The starting design is a nanobody (VHH) that lies against its target, an ACB domain-containing protein, mainly through its CDR3 loop and one face of its framework.

Target sequence: MTDQETEFKRAQEYIQKAPSNGDTSNEDKLKYYAYYKQATEGPATGKRPGVFDLVARYKYDAWAKLGKLSKEEAMAGYVKTLEQSAPEWRKYFEQTTSKL

Starting design: EVQLLESGGGLVQPGGSLRLSCAASGFTLSKFGMSWVRQAPGKGPEWVSGIFDGPDDIYYADSVKGRFTISRDNSKNTLYLQMNSLRAEDTAVYYCARHSNILTDENETYRGQGTLVTVSS

Structure prediction before any mutation:
Amino acid sequence: MTDQETEFKRAQEYIQKAPSNGDTSNEDKLKYYAYYKQATEGPATGKRPGVFDLVARYKYDAWAKLGKLSKEEAMAGYVKTLEQSAPEWRKYFEQTTSKL
Amino acid sequence: EVQLLESGGGLVQPGGSLRLSCAASGFTLSKFGMSWVRQAPGKGPEWVSGIFDGPDDIYYADSVKGRFTISRDNSKNTLYLQMNSLRAEDTAVYYCARHSNILTDENETYRGQGTLVTVSS
Repeated sequence: MTDQETEFKRAQEYIQKAPSNGDTSNEDKLKYYAYYKQATEGPATGKRPGVFDLVARYKYDAWAKLGKLSKEEAMAGYVKTLEQSAPEWRKYFEQTTSKL
Repeated sequence: EVQLLESGGGLVQPGGSLRLSCAASGFTLSKFGMSWVRQAPGKGPEWVSGIFDGPDDIYYADSVKGRFTISRDNSKNTLYLQMNSLRAEDTAVYYCARHSNILTDENETYRGQGTLVTVSS
């Protein structure tokens, strides 16, 4: 696992588990979703979701806007988005790792 | 268990009003985006209105702007749709739906069984 992949997986865990992430804007949430999908599945595929879930449509559109962005570039984009909103996010893992 | 229960539908004359309710249980309604979606007989579903992030992030389909108002009462865990100046073309089954979470890959959409609104002379 590369250092970049390690950083990406830690950033995902932070977004899902850290107690201070409740103020993330919808714009940033869509960036996290889109970069995650691009990094794990590549460019957008499938049909745009229907109208019962307009949020799913926004998620698809955000992913599709990344076009042919590489998986590595998507991992970097995810981490960069987190660094801009939570510059000290890596400290969460220093405490968690030292307890193991 | 997540449940949504729509009520308040019925028969109303053109120009009349109805208020639909959607009682939520199994989750805190204010923590999720919510929408009203309607489906007229023999037609595909049409999104009507939604509350997304926070109380001021409210949107309406052009067909209902100025006539319908979406709101919620967090103390009752209930979503509302106030429908005024009703027209025959508003006849449909109305569903409330909880949006998927933006940050997850989960695509499951929760909705109720619907409430029928009939606008007829």

The binder's framework residues V37, P45, Y95 and R111, together with T109, gather around F52 in a target loop, while the binder's W47 rests on target L54. In CDR3, S100 hydrogen bonds to target D53, the backbones of N101 and T104 bond to target K59, and D105 forms a salt bridge with target K37. The binder's I102 and L103 lie along the target helix that carries K29.

All structures and changes in binding described here come from computation, not measurement. Each variant is built on the best design so far, called the template. Both chains start with an F52 and a D53, so watch whose is meant.

## Variant 1: position 108

Q: Briefly, what does E to V at position 108 do to binding?

A: It improves predicted binding, and this variant becomes the template. Neither side chain at this CDR3 position keeps steady contact with the target, so the contacts do not explain the gain.

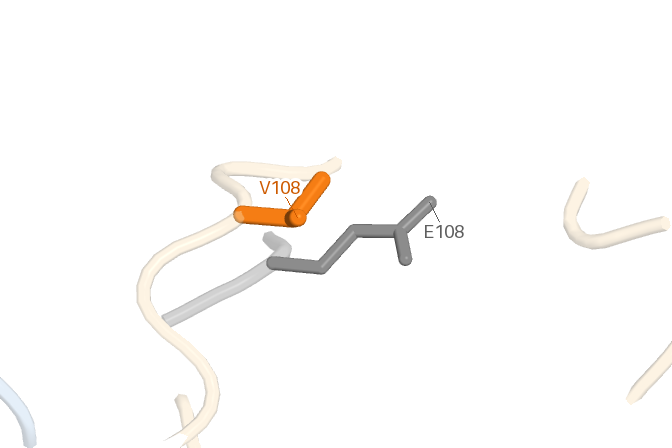
E to V at position 108, with the old side chain gray and the new one orange; target residues, blue in other close-ups, are too distant to be drawn. Throughout, dashed lines are the polar contacts of just the one model drawn; the description keeps to bonds found in a majority of the models.

## Variant 2: positions 98 and 102

Q: Compare the template with a variant carrying R to K at position 98 and I to D at position 102. Which binds more tightly?

A: The template, by a wide predicted margin. Binder R98 only grazes target D53, but I102 nestles against target N26, K29 and L30. The variant cannot be placed reliably. Putting a charge where a hydrophobic side chain sat is a plausible cause, though the mutations are not tested separately.

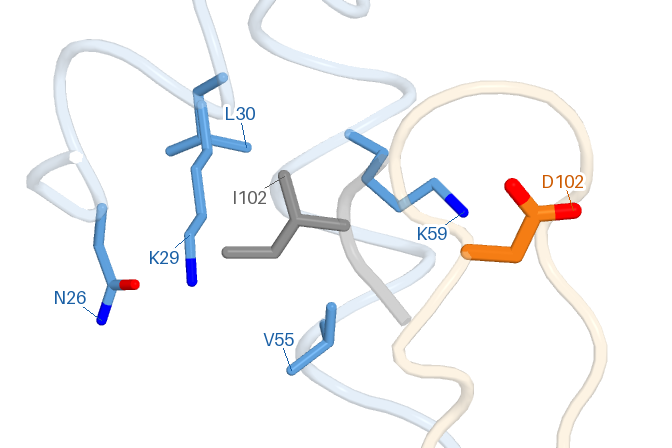
I to D at position 102, overlaid on the template's pose, with target N26, K29, L30, V55 and K59.

## Variant 3: position 100

Q: Is S to K at position 100 tolerated without loss of affinity?

A: No, predicted affinity drops sharply. Binder S100 hydrogen bonds to target D53 through both backbone and side chain. Lysine might seem a good partner for aspartate, yet no dependable binding pose emerges, suggesting that it is too long for this spot.

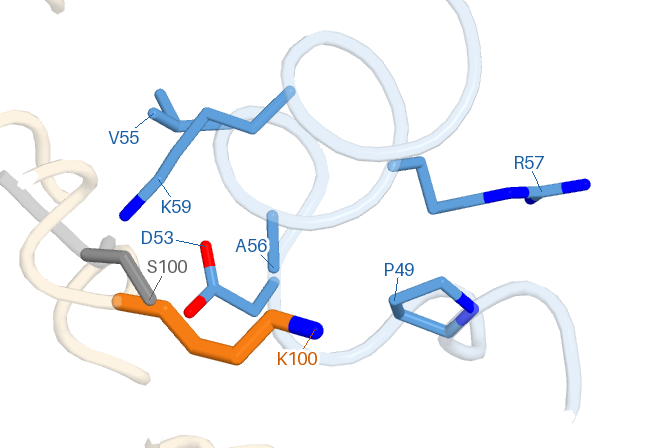
S to K at position 100, overlaid on the template's pose, with target residues including D53, V55, A56 and K59.

## Variant 4: position 104

Q: With T to S at position 104, would you expect a stronger or weaker binder?

A: Stronger, by prediction, and the mutation joins the template. Both residues hydrogen bond to target K59 through the backbone, so the contacts leave the gain unexplained. Shedding threonine's methyl group may let CDR3 settle more easily.

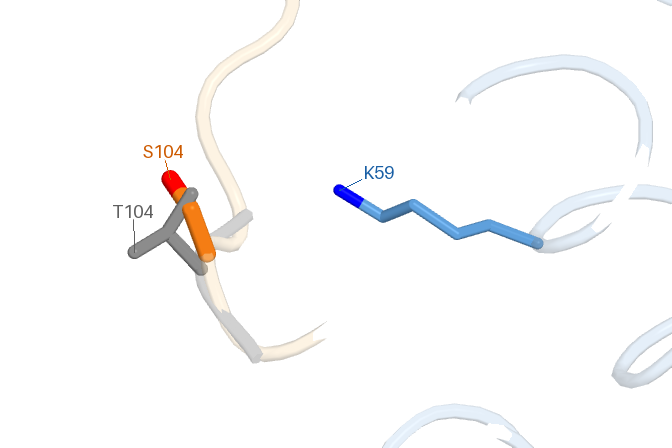
T to S at position 104, beside target K59.

## Variant 5: positions 99 and 101

Q: Consider H to E at position 99 with N to E at position 101. Does the pair raise, lower or preserve binding?

A: It raises computed binding, and both mutations are kept. Binder H99 rested on target V55, whereas E99 lies against target D53, L54 and V55 and hydrogen bonds to the backbone of the last two, despite the nearby negative charge of target D53. Binder position 101 keeps its backbone bond to target K59.

Elsewhere, binder D105 gains a hydrogen bond to target Y36, and binder N107 meets target A56 and bonds to K59, while binder F52 leaves target L54. CDR3 seems to fit better overall, but neither mutation can take sole credit.

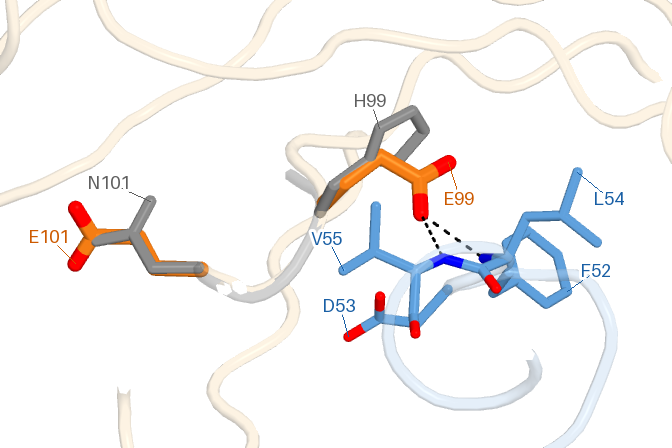
H to E at position 99 and N to E at position 101, with target F52, D53, L54 and V55.

## Variant 6: positions 99 and 101

Q: In short, how do E to H at position 99 and E to M at position 101 affect binding?

A: They severely impair predicted binding, and no trustworthy pose is found. Giving up the hydrogen bonds from binder E99 to the target backbone may contribute. However, earlier designs dock with H99, so the methionine or the combination may also matter.

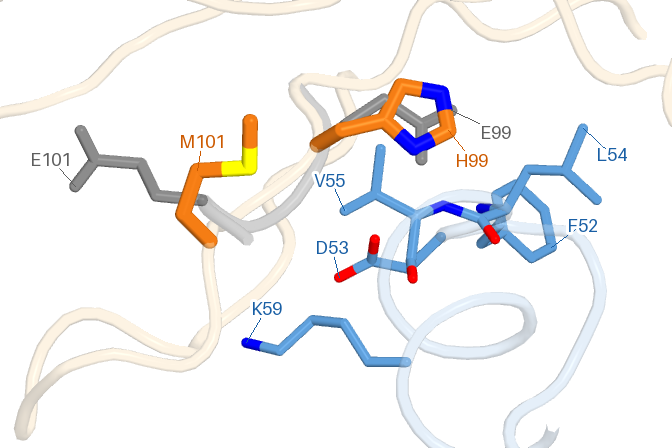
E to H at position 99 and E to M at position 101, overlaid on the template's pose, with target F52, D53, L54, V55 and K59.

## Variant 7: positions 52, 101 and 108

Q: Which binds more tightly, the template or a variant with F to A at position 52, E to R at position 101 and V to L at position 108?

A: The template is predicted to bind far more tightly. Its F52 leans on target V55, its E101 backbone bonds to target K59, and its V108 brushes target D53. The variant's placement is uncertain. Losing an aromatic ring or bringing a positive charge near target K59 could each hurt, but no single cause is isolated.

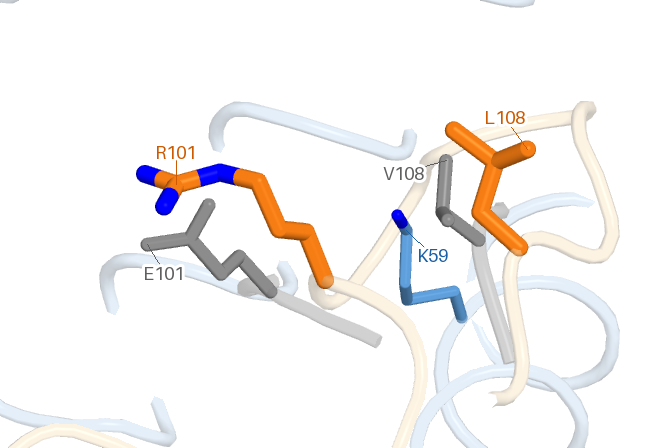
E to R at position 101 and V to L at position 108, overlaid on the template's pose, with target K59.

## Variant 8: position 35

Q: Can the binder take S to M at position 35 without losing affinity?

A: No, the computed loss is large. This CDR1 serine hardly reaches target F52, while methionine presses against target F52 and D53. Meanwhile, binder F52 loses target V55 and binder T109 loses target F52. The extra bulk appears to disturb the surrounding fit.

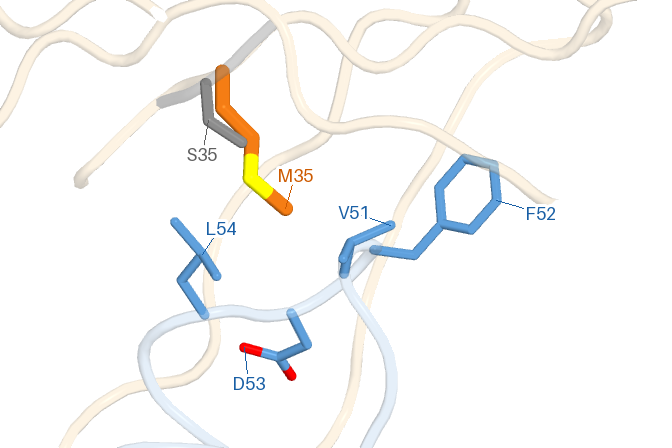
S to M at position 35, with target V51, F52, D53 and L54.

## Variant 9: position 103

Q: Would L to Q at position 103 make a stronger or weaker binder?

A: A weaker one, as modelled. Both side chains lie against target K29, so no lost contact accounts for it. Leucine probably suits the hydrocarbon stem of that lysine better than polar glutamine does.

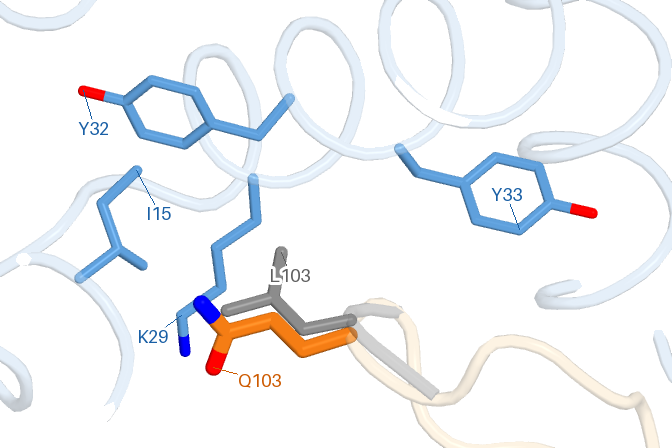
L to Q at position 103, with target I15, K29, Y32 and Y33.

## Variant 10: positions 52 and 57

Q: Consider F to M at position 52 with D to E at position 57. Is binding raised, lowered or preserved?

A: Predicted binding is lowered. Binder F52 sits against target V55, whereas methionine only skims target N26, V55 and Y58. Either acid at binder position 57 scarcely reaches target N26, and binder E99 loses its bond to the backbone of target L54. The missing ring is the likelier cause, though it is not tested alone.

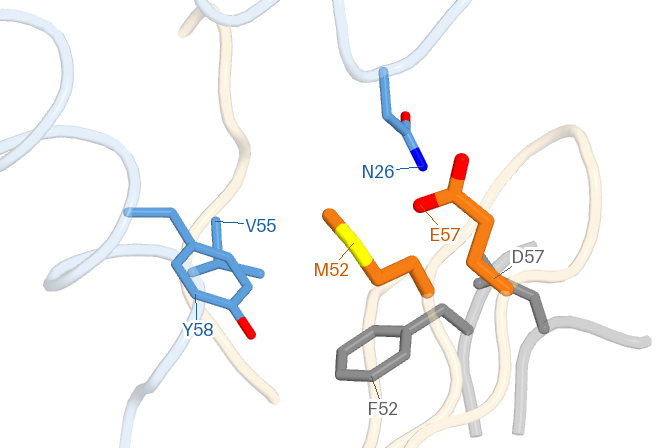
F to M at position 52 and D to E at position 57, with target N26, V55 and Y58.

## Variant 11: position 97

Q: Briefly, what does A to V at position 97 do to binding?

A: It has no clear predicted effect, so the template keeps alanine. Both residues just brush target F52. Binder S100 gains contact with target V55, while binder E99, D105 and T109 lose interactions with target D53, Y36 and F52, respectively. These shifts apparently add up to little.

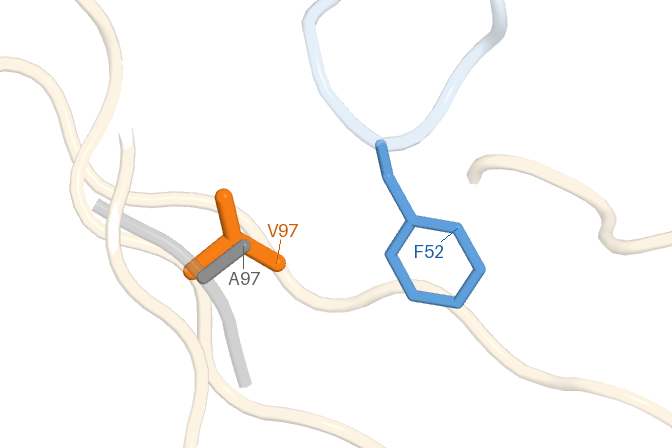
A to V at position 97, near target F52.

## Variant 12: positions 97, 101 and 105

Q: Compare the template with a variant carrying A to F at position 97, E to Y at position 101 and D to R at position 105. Which binds more tightly?

A: The prediction strongly favors the template. Binder R105 still bonds to target Y36 and removes the repulsion with target E41, but it forfeits the salt bridge to target K37. Binder Y101 keeps the backbone bond to target K59. Binder F97 now presses on target F52, while binder V37 and E99 come away from target V51 and D53, respectively. The lost salt bridge and crowding by the new phenylalanine are both plausible causes.

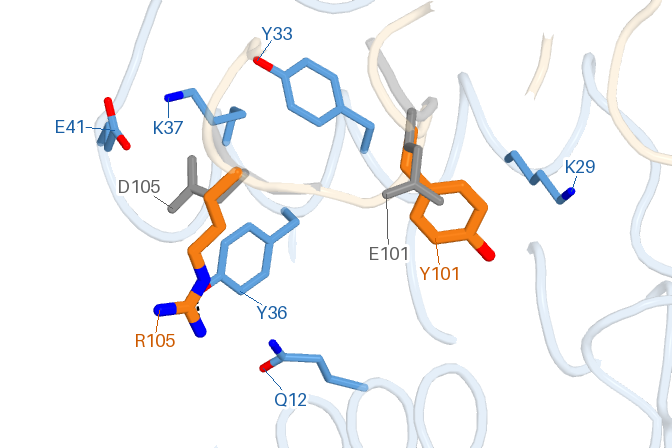
D to R at position 105 and E to Y at position 101, with target residues including Y33, Y36, K37 and E41.

## Variant 13: position 53

Q: Is D to S at position 53 of the binder tolerated without loss of affinity?

A: Yes, predicted affinity is about the same, and the template stays as it is. The aspartate's hydrogen bond to target N26 gives way to a glancing contact, suggesting that this bond contributes little.

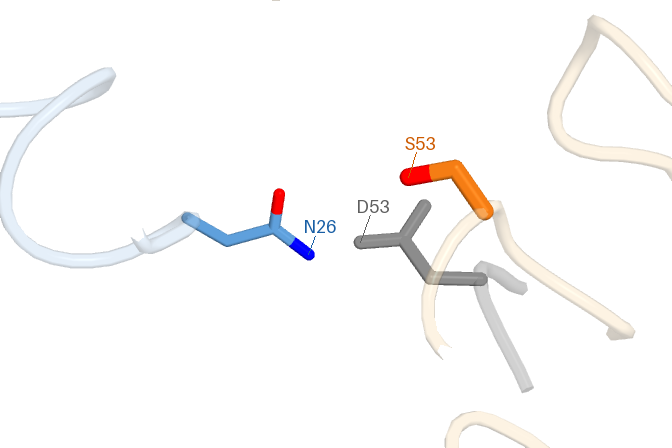
D to S at binder position 53, near target N26.

## Variant 14: positions 99 and 104

Q: Given E to H at position 99 and S to W at position 104, would you call the result stronger or weaker?

A: Much weaker, by prediction. In the template, E99 bonds to the backbone of target L54 and V55, and S104 to target K59; the variant has no convincing pose. Tryptophan may be too large where serine outdoes threonine, but the histidine, shared with variant 6, could also be responsible.

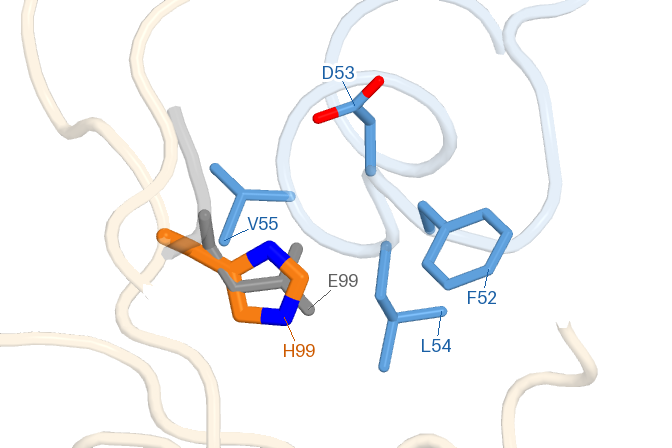
E to H at position 99, with target F52, D53, L54 and V55.

## Variant 15: positions 33, 55 and 99

Q: Consider G to A at position 33, P to N at position 55 and E to L at position 99. Do they raise, lower or preserve binding?

A: They raise predicted binding, and all three enter the template. Binder L99 rests on target D53 and V55, giving up glutamate's hydrogen bonds but also its repulsion with target D53. Binder A33 lightly meets target V55, binder N55 makes no lasting contact, and binder T109 loses target F52. Relief of the charge conflict may outweigh the lost bonds, though the credit belongs to the set.

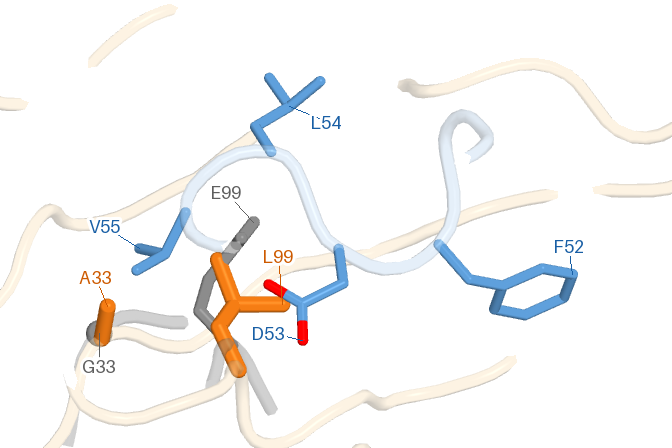
E to L at position 99 and G to A at position 33, with target F52, D53, L54 and V55.

## Variant 16: position 107

Q: In short, how does N to Y at position 107 affect binding?

A: It greatly impairs computed binding. Binder N107 touches target A56 and hydrogen bonds to target K59. Tyrosine spreads over target P49, A56 and K59 and bonds to target Y33 instead. Binder E106 gains a backbone bond to target K59, while binder D105 loses its packing against target Y36. The new contacts apparently cannot replace asparagine's compact fit and its own bond to that lysine.

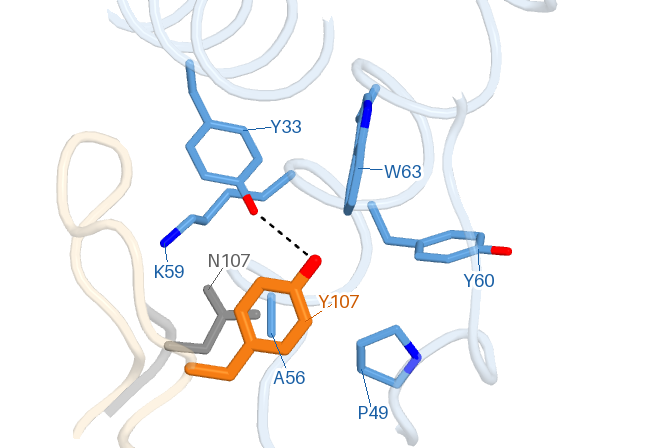
N to Y at position 107, with target Y33, P49, A56, K59, Y60 and W63.

## The resulting design and what the target wants

The best design is variant 15, predicted to bind far better than the start. It carries G to A at position 33, P to N at position 55, H to L at position 99, N to E at position 101, T to S at position 104 and E to V at position 108.

Final design: EVQLLESGGGLVQPGGSLRLSCAASGFTLSKFAMSWVRQAPGKGPEWVSGIFDGNDDIYYADSVKGRFTISRDNSKNTLYLQMNSLRAEDTAVYYCARLSEILSDENVTYRGQGTLVTVSS

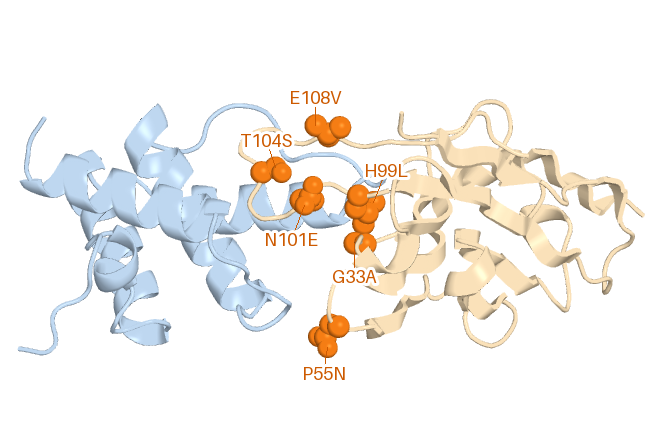
The final complex, with the target pale blue, the binder pale orange and side chains that differ from the start as orange spheres.

The predictions favor a binder that covers the target's hydrophobic V51, F52, L54 and V55. Binder V37, P45, W47, Y95 and R111 provide much of that cover, although none is varied here. Against target V55, the best combination has phenylalanine at binder position 52 and leucine at 99, where glutamate also serves.

Along CDR3, the predictions favor a small hydrogen-bonding S100 facing target D53, hydrophobic I102 and L103 beside target K29, and an acidic D105 facing target Y36 and K37. Target K59 is best held by the loop's backbone and a compact N107, with glutamate at binder position 101 and serine at 104. The preferences at binder positions 52, 99, 101, 102 and 105 rest on combined mutations and are less certain.

The predictions argue against bulk at binder positions 35, 100 and 107, polar replacements at 102 and 103, and, more tentatively, positive charge at 101 or 105. They favor preserving the fit of CDR3 over enlarging side chains simply to add contacts.